A binder for this site on adenylate kinase from Pentapetalae has to serve two kinds of surface at once. Arginines offer charge pairing but need well-placed partners, while nearby aliphatic side chains and exposed loop backbone call for close packing and hydrogen bonds.

The target sequence is: MAALTRLLKPSSISFLFTRSLSTTTTAAAVISDIESEHPNFSDPKSSRNFQWVFLGCPGVGKGTYASRLSNLLGVPHIATGDLVREELSSSGPLSHQLAEIVNQGKLVSDEIIFNLLSKRLEVGESKGESGFILDGFPRTIRQAEILDEVTEIDLVVNLKLREDVLVEKCLGRRICSQCGKGFNVASINAKAENGRPGMSMAPLLPPQHCASKLITRADDTEQVVKERLRVYYEKSQPVEDFYKSQGKLMEFDLPGGIPESWPKLLEALNLDDYEVKRSAVA

The starting design, a helical minibinder of 91 residues, is: MSSSESKKKLKKYLKKLEDLLINYSFEDAIEEIEDLVKELMKLKKSSDFNEEIKDLIREILVDFILFKQYGEDEHREKVQSVVKRLRKIIQ

Backbone model:
């Protein structure tokens, strides 16, 4: 018998059904520091909860790492952009509501995003999913607070990369003018400095039929990239602090490209034996 | 509007959209891109395009909104790719 891991908090089920009623059961929040956790977190039916959030600045490759861990852990990689696209392909009241907003060119509100996420977690729970890796959400402190009311996050992985490397990667960005596919001609050989280790990253070169057709976007410049990073860090800092205060934030400085970084990320997550252990159990 | 006339407008809008996405900073071009996407949706509604073309126009709108919302190059690249694909289909 497979153990069902609860993805939604019991209060979030009430939240989903009674949100529009404005009725709130006042939690006993006056006494909020009661330790309610079991002394032994070992679940005989499951070894760990994998209800994780991935954070990372633009260009760090967050989606790739999240997808790889999703495959390794056997939990879905839930990206908010995909939730929007998928809901628009479905039917029902939320799909119609979302379509109306999108057809008017309006931004997707936090309420809609939470409804999409809650629906996805409810479906996953009914299918026996035991966790998830959430990507692209939360992006604000308000979203982080609401997420805590909807589900229990176990770990927040914050992927970091040296700014000089990020800038160089952006300056190396290319697009094929024929097919629209992206490539990167930067060959990174950053020297150790300011206490930070050196690193190398291979370029992502185009196939021959794209090579003569590469163009550069007007705003792939150092000034624009640095401003995007500044804005990102300004907005992300409160979210990082929120999870750090809960003891859930793991900072991970990428030591290089994916081949160099992946084994070290697994070590940092205490997953370096996981593939062998998972094979032995199958 | 005739099928030929609708197709001609679509080609014009897509060429301009691609130019704005590539040759201008997002901050400088955002209002023009928004107006152009709105014109694409009006054209989609008022025209007898097949479902493939209508679906690709809708995808441009969705990926543009996601790019506007999150500022991530993934969504921008999707808009650019879909525009390129649709231009090829309507040649």
């Amino acid at each position: 018998m497979a153990a069902l891991t609860r993805l939604l908090k019991p209060s979030s089920i009430s939240f989903l059904f009674t949100r529009s009623l404005s009725t709130t059961t006042t939690a006993a929040a006056v006494i909020s520091d009661i330790e309610s956790e079991h002394p032994n977190f070992s679940d005989p039916k499951s070894s760990r909860n994998f209800q994780w959030v991935f954070l990372g600045c633009p260009g760090v490759g967050k989606g790739t790492y999240a997808s790889r861990l999703s495959n390794l852990l056997g939990v879905p990689h839930i990206a908010t952009g995909d939730l929007v696209r998928e809901e628009l392909s479905s039917s029902g009241p939320l799909s119609h509501q979302l379509a109306e907003i999108v057809n008017q060119g309006k931004l997707v509100s936090d309420e809609i995003i939470f409804n999409l996420l809650s629906k996805r977690l409810e479906v996953g729970e009914s299918k026996g999913e035991s966790g998830f890796i959430l990507d692209g959400f939360p992006r604000t402190i308000r979203q982080a607070e609401i997420l805590d009311e909807v589900t229990e996050i176990d770990l927040v992985v914050n992927l970091k990369l040296r700014e000089d490397v990020l800038v160089e990667k952006c300056l190396g960005r290319r697009i094929c003018s024929q097919c629209g596919k992206g490539f990167n001609v930067a060959s990174i050989n950053a020297k150790a400095e300011n206490g930070r280790p050196g690193m190398s990253m291979a370029p992502l070169l185009p196939p021959q039929h794209c090579a003569s057709k590469l163009i550069t976007r007007a705003d792939d410049t150092e000034q624009v990239v640095k401003e995007r990073l500044r804005v990102y860090y300004e907005k992300s800092q409160p979210v990082e602090d929120f999870y750090k205060s809960q003891g859930k934030l793991m900072e991970f400085d990428l030591p290089g490209g994916i081949p160099e970084s992946w084994p070290k990320l697994l070590e940092a997550l205490n997953l370096d034996d996981y593939e062998v252990k998972r094979s032995a159990v199958a | 509007m005739s099928s030929s006339e609708s197709k001609k407008k679509l080609k014009k809008y897509l060429k301009k959209l691609e130019d704005l996405l590539i040759n201008y900073s997002f901050e400088d071009a955002i209002e023009e891109i928004e107006d152009l996407v709105k014109e694409l949706m009006k054209l989609k509604k008022s025209s007898d395009f097949n479902e493939e073309i209508k679906d690709l126009i809708r995808e441009i709108l969705v990926d543009f909104i996601l790019f506007k919302q999150y500022g991530e190059d993934e969504h921008r690249e999707k808009v650019q790719s879909v525009v390129k694909r649709l231009r090829k289909i309507i040649q």

The binder's third helix lies along the target's Val84, Leu88 and Val102 and the loop from Gly105 to Val108. Its fourth helix faces the target's Arg173, Arg217 and the loop around Gln178. All structures and effects on binding described here come from computation, not measurement.

The first round puts valine in place of the binder's Ile65, lysine in place of Gln69 and glutamate in place of Asp73. Ile65 rests on the target's Val102 and Gly105, Gln69 hydrogen-bonds to the backbone of its Val108, and Asp73 pairs with its Arg173, Arg217 and Arg228. Together the replacements are predicted to be severely damaging. No reliable bound arrangement emerges, so neither new contacts nor individual blame can be assigned.

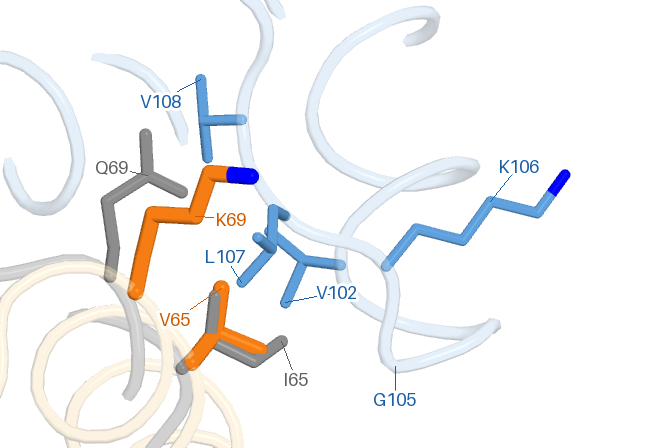
Valine for Ile65 and lysine for Gln69, overlaid on the earlier pose near target Val102 and Gly105 to Val108, with old side chains gray, new ones orange and target residues blue. Throughout, dashed lines are the polar contacts of just the one model drawn; a bond that most other predictions lack is treated as absent in the text.

Next comes serine in place of the binder's Lys68, which hydrogen-bonds to the backbone of target Gly105 and lies against Leu107. The variant is predicted to bind far more weakly. Serine only grazes Leu107, the binder shifts, and its Ile22 and Phe26 lose their backbone hydrogen bonds to target Ala218 and Asp219. The reach of lysine probably helps hold the whole binder in register.

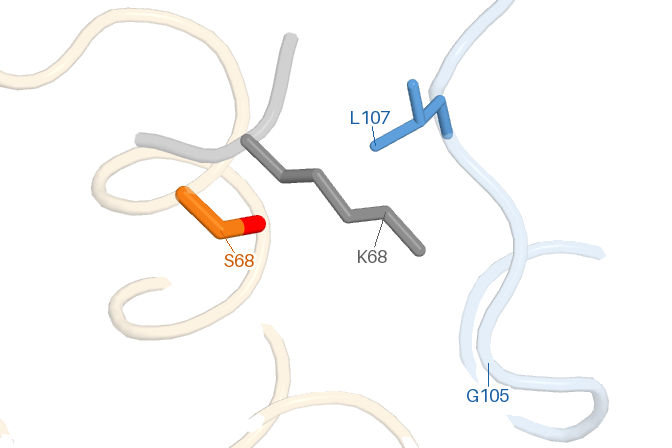
Serine for Lys68, with target Gly105 and Leu107.

The third round tries tyrosine in place of Gln80, a residue of the binder's fourth helix that only brushes target Ile175 and Arg217. This is predicted to be advantageous, and the variant becomes the best design so far. The ring settles against target Ile175 and Gly180, likely covering surface that glutamine leaves underused. Glycine, having no side chain, lets a flat ring approach closely.

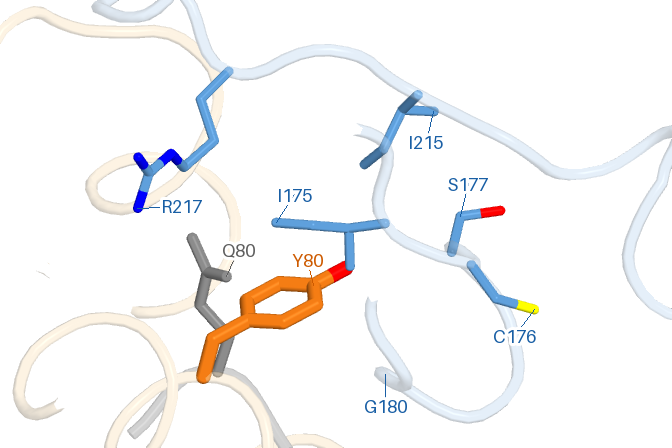
Tyrosine for Gln80, with target Ile175, Gly180 and Arg217.

Lysine in place of Met41 alters a residue in the binder's second helix that scarcely reaches target Asn103. Weaker binding is predicted. The lysine gains packing and a hydrogen bond to the backbone of Asn103, but the binder's Lys68 comes off target Leu107. The new contact may not repay that disturbance.

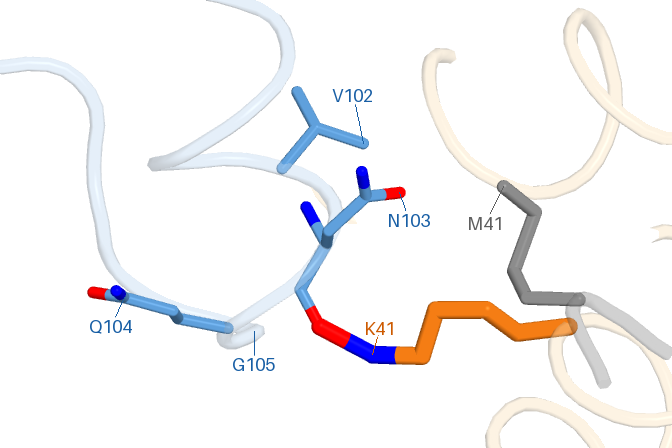
Lysine for Met41, with target Val102 to Gly105.

The fifth round places phenylalanine at the binder's Tyr24, a loop residue on the fringe of target Ala218 and Asp219. The replacement is predicted to be tolerated, with no gain to carry forward. Phenylalanine is just as peripheral, suggesting that the hydroxyl contributes little.

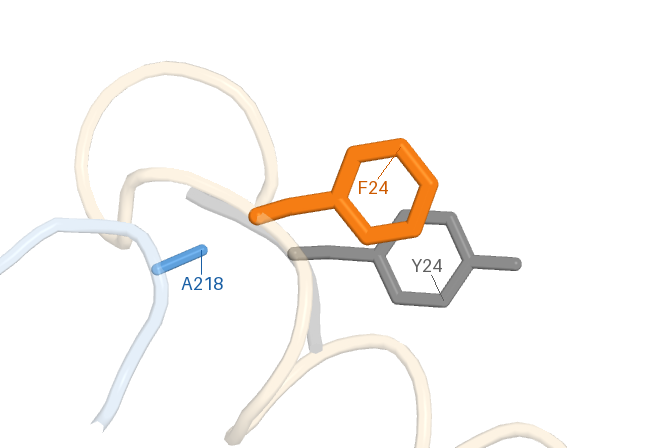
Phenylalanine for Tyr24, with target Ala218.

The next variant has arginine in place of the binder's Glu18, glutamine in place of Glu59 and histidine in place of Lys84. Glu18 skims target Ser177, Glu59 has no steady partner, and Lys84 hydrogen-bonds to the Ser177 backbone while lying along Gln178 to Gly180. The prediction is for much weaker binding. Arginine and glutamine find little to hold, histidine bonds to the Gln178 backbone instead, and the binder's Tyr80 leaves target Gly180. Removing two acids also makes the binder less negative, which may suit an arginine-rich site poorly, but the causes cannot be separated.

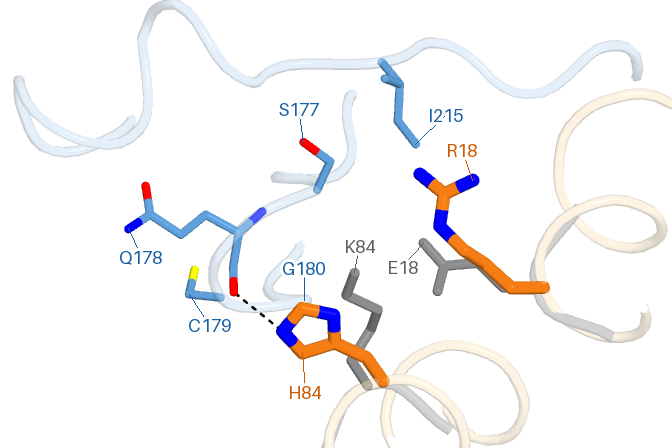
Histidine for Lys84 and arginine for Glu18, with target Ser177 to Gly180 and Ile215.

Round seven puts tyrosine in place of the binder's Phe26, whose backbone hydrogen-bonds to target Asp219. Predicted binding is essentially unchanged, and phenylalanine stays. The bond persists, as is reasonable for one made by the main chain.

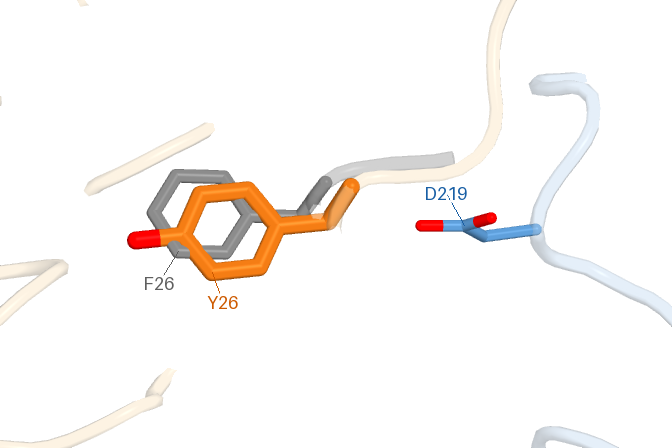
Tyrosine for Phe26, with target Asp219.

Asparagine in place of the binder's Met41, tyrosine in place of Ile65 and serine in place of Lys68 are then combined. Met41 is barely within reach of target Asn103, Ile65 meets Val102, Gly105 and Leu107, and Lys68 rests on Leu107. The set is predicted to be damaging. Asparagine remains marginal and serine has no steady contact. Tyrosine bonds to the backbone of target Val108, while the binder's Gln69 loses its hold there. The large ring may displace its neighbor, although the serine, already unfavorable alone, could account for the loss.

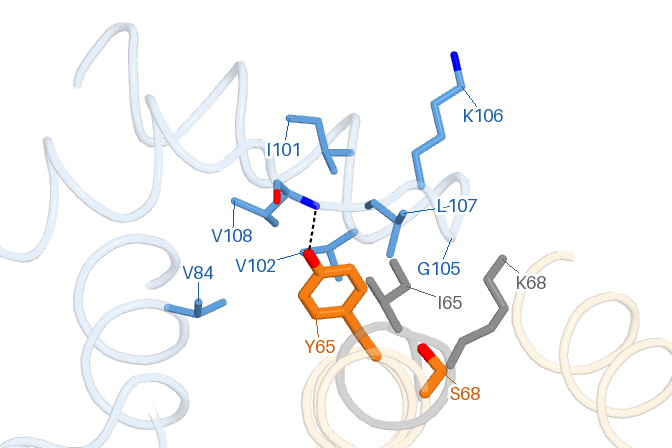
Tyrosine for Ile65 and serine for Lys68, with target Val102 and Gly105 to Val108.

The ninth round tests tyrosine in place of Glu72, a binder loop residue that forms a salt bridge with target Arg139. This variant is predicted to bind more weakly. Tyrosine hydrogen-bonds to Arg139 and leans on both it and target Tyr232, but these neutral contacts apparently cannot replace the charge pair.

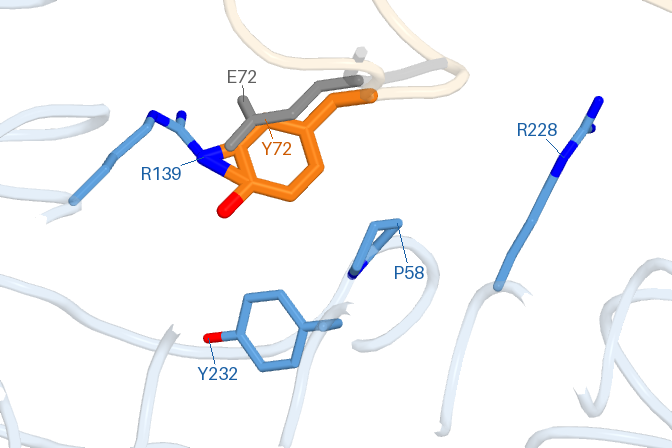
Tyrosine for Glu72, with target Arg139 and Tyr232.

Glutamate in place of the binder's Asp63 lengthens the acid that pairs with target Arg85. Tighter binding is predicted, making this the best design so far. The salt bridge remains, the binder's Leu66 gains contact with Arg85, and its Tyr70 gains hydrogen bonds with target Thr80 and Arg139, though its Asp73 releases Arg228. The extra methylene plausibly preserves the pair while letting the third helix seat better.

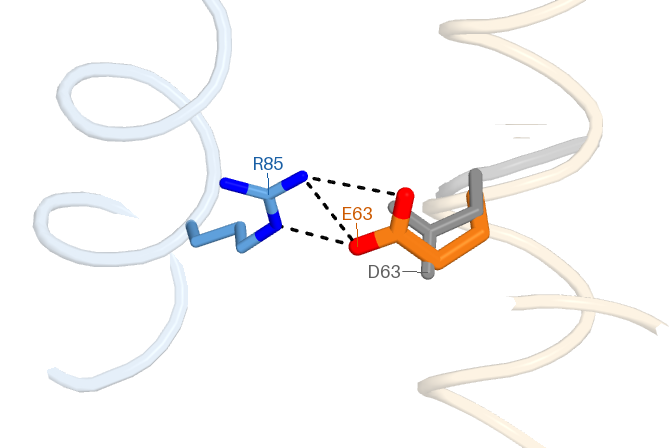
Glutamate for Asp63, with target Arg85.

Round eleven introduces lysine in place of the binder's Tyr80, which covers target Ile175 and Gly180. The replacement is predicted to be damaging. Lysine pairs with target Asp219 but comes close to the like charge of Arg217, and the binder's Ile22 loses its contacts with Ile215 and Ala218. Although further salt bridges form nearby, the comparison with both glutamine and lysine suggests that ring packing matters more here.

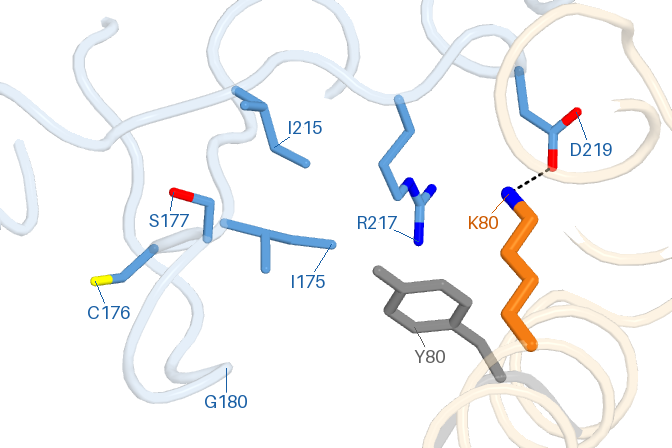
Lysine for Tyr80, with target Ile175, Gly180, Arg217 and Asp219.

The following round uses lysine in place of the binder's Ser25, valine in place of Ile65 and tyrosine in place of His75. Ser25 hardly meets target Asp219 and Arg228, Ile65 now lies on Gly105 and Lys106, and His75 hydrogen-bonds to Arg85. The combination is predicted to be advantageous, and all three enter the best design so far. Lysine stretches along target Asp219 and Val224, valine fits against Val102 and Gly105, and tyrosine rests on Arg85. Added packing is a likely reason, though no single replacement can be credited. Valine's presence here suggests that it was not the sole cause of the first round's loss.

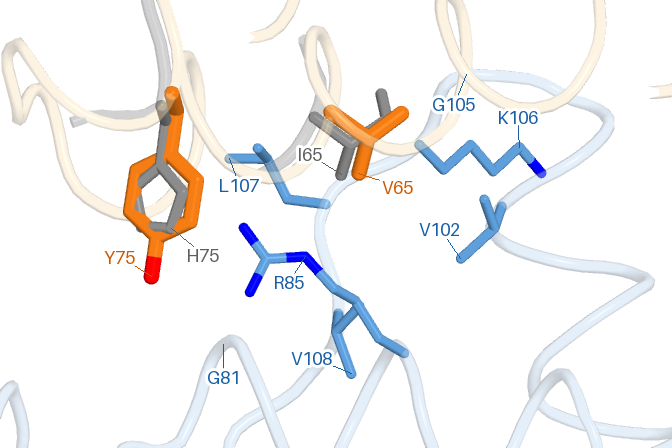
Valine for Ile65 and tyrosine for His75, with target Arg85, Val102 and Gly105.

Arginine in place of the binder's Tyr24 revisits the edge of target Ala218 and Asp219. It is predicted to make no appreciable difference and is not kept. Like both aromatic residues, arginine makes only glancing contact, so this side chain probably matters little.

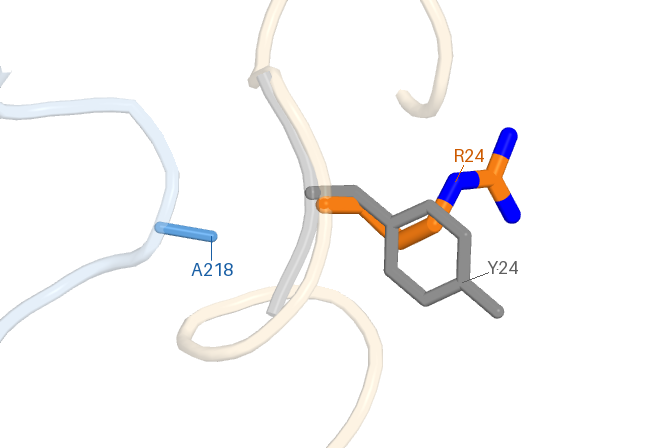
Arginine for Tyr24, with target Ala218.

Round fourteen repeats arginine in place of the binder's Tyr24 and adds phenylalanine in place of Met41 and glutamine in place of Arg76. Tyr24 and Met41 are marginal contacts, whereas Arg76 pairs with target Asp219 close to the like charges of Arg217 and Arg228. The set is predicted to be tolerated, leaving the best design so far unchanged. Arg24 stays peripheral, phenylalanine meets target Asn103, and glutamine hydrogen-bonds to Arg217 and Asp219. Relief of repulsion may offset the lost salt bridge.

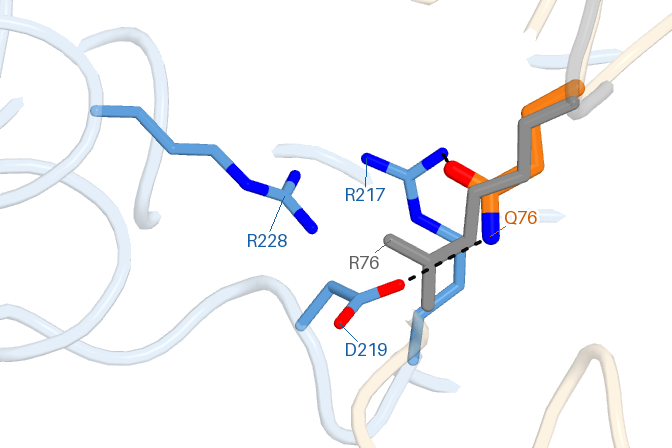
Glutamine for Arg76, with target Arg217, Asp219 and Arg228.

Another variant carries histidine in place of the binder's Phe26, leucine in place of Met41 and histidine in place of Lys84. Phe26 bonds to target Asp219 and now rests on Arg228, Met41 grazes Asn103, and Lys84 holds Ser177 and Gln178. Binding is predicted to weaken. Leucine stays marginal and His84 again bonds to the target's Gln178 backbone. His26 has no steady contact, and the neighboring Lys25 leaves target Asp219 and Val224. Loosening of this corner is a plausible cause, though it is not isolated.

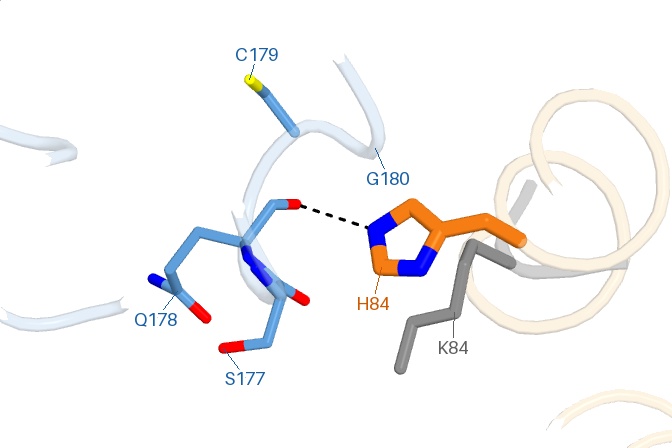
Histidine for Lys84, with target Ser177 to Gly180.

Round sixteen puts threonine in place of the binder's Lys84, which bonds to the backbone of target Ser177 and lies against Gln178. This is predicted to be tolerated, without benefit, and lysine is retained. Threonine nestles against target Gln178 and Cys179, so the Ser177 bond appears dispensable.

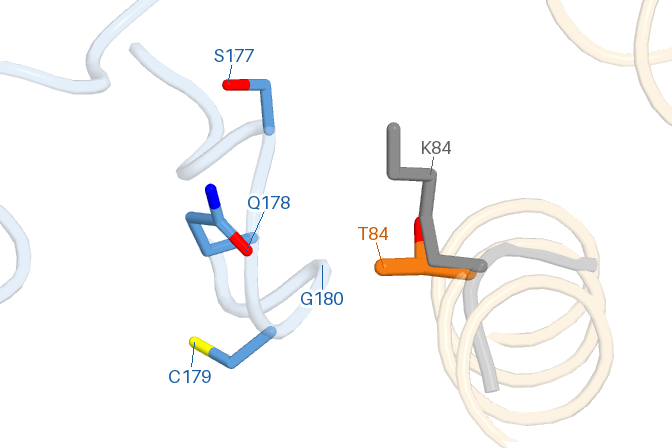
Threonine for Lys84, with target Ser177 to Gly180.

The best design overall comes from round twelve. It differs from the start by Lys25, Glu63, Val65, Tyr75 and Tyr80, and is predicted to bind far more tightly, through a confidently modelled interface.

Its sequence is: MSSSESKKKLKKYLKKLEDLLINYKFEDAIEEIEDLVKELMKLKKSSDFNEEIKDLIREILVEFVLFKQYGEDEYREKVYSVVKRLRKIIQ

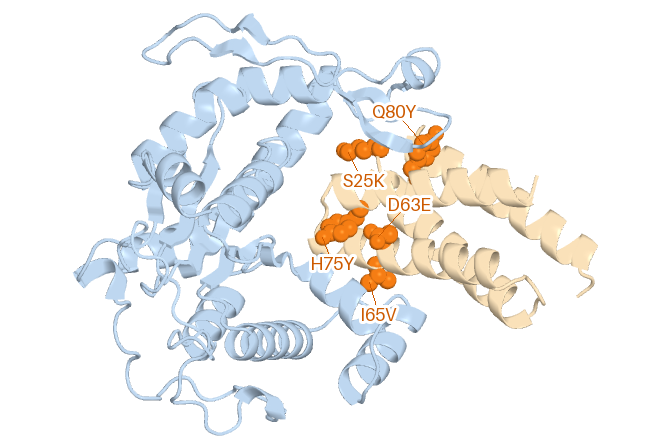
The final complex, with the target pale blue, the binder pale orange and side chains that differ from the start as orange spheres.

The predictions favor a binder that meets this target's arginines with acids: glutamate at binder position 63 for Arg85, glutamate at 72 for Arg139, and the retained aspartate at 73 for Arg173 and Arg217. They favor tyrosine at binder position 80 over target Ile175 and Gly180. The target loop from Gly105 to Val108 appears best served by a compact aliphatic residue at 65, a long lysine at 68 and the retained glutamine at 69. Lys25 and Tyr75 of the binder are supported only as a set with Val65. The favored designs also preserve the backbone bonds from binder positions 22 and 26 to target Ala218 and Asp219, with phenylalanine or tyrosine at 26, while position 24 is permissive and 84 accepts threonine. The replacements to avoid, on these predictions, are serine at 68, tyrosine at 72 and lysine at 41 or 80, the last three of which make new contacts at the apparent expense of more useful ones.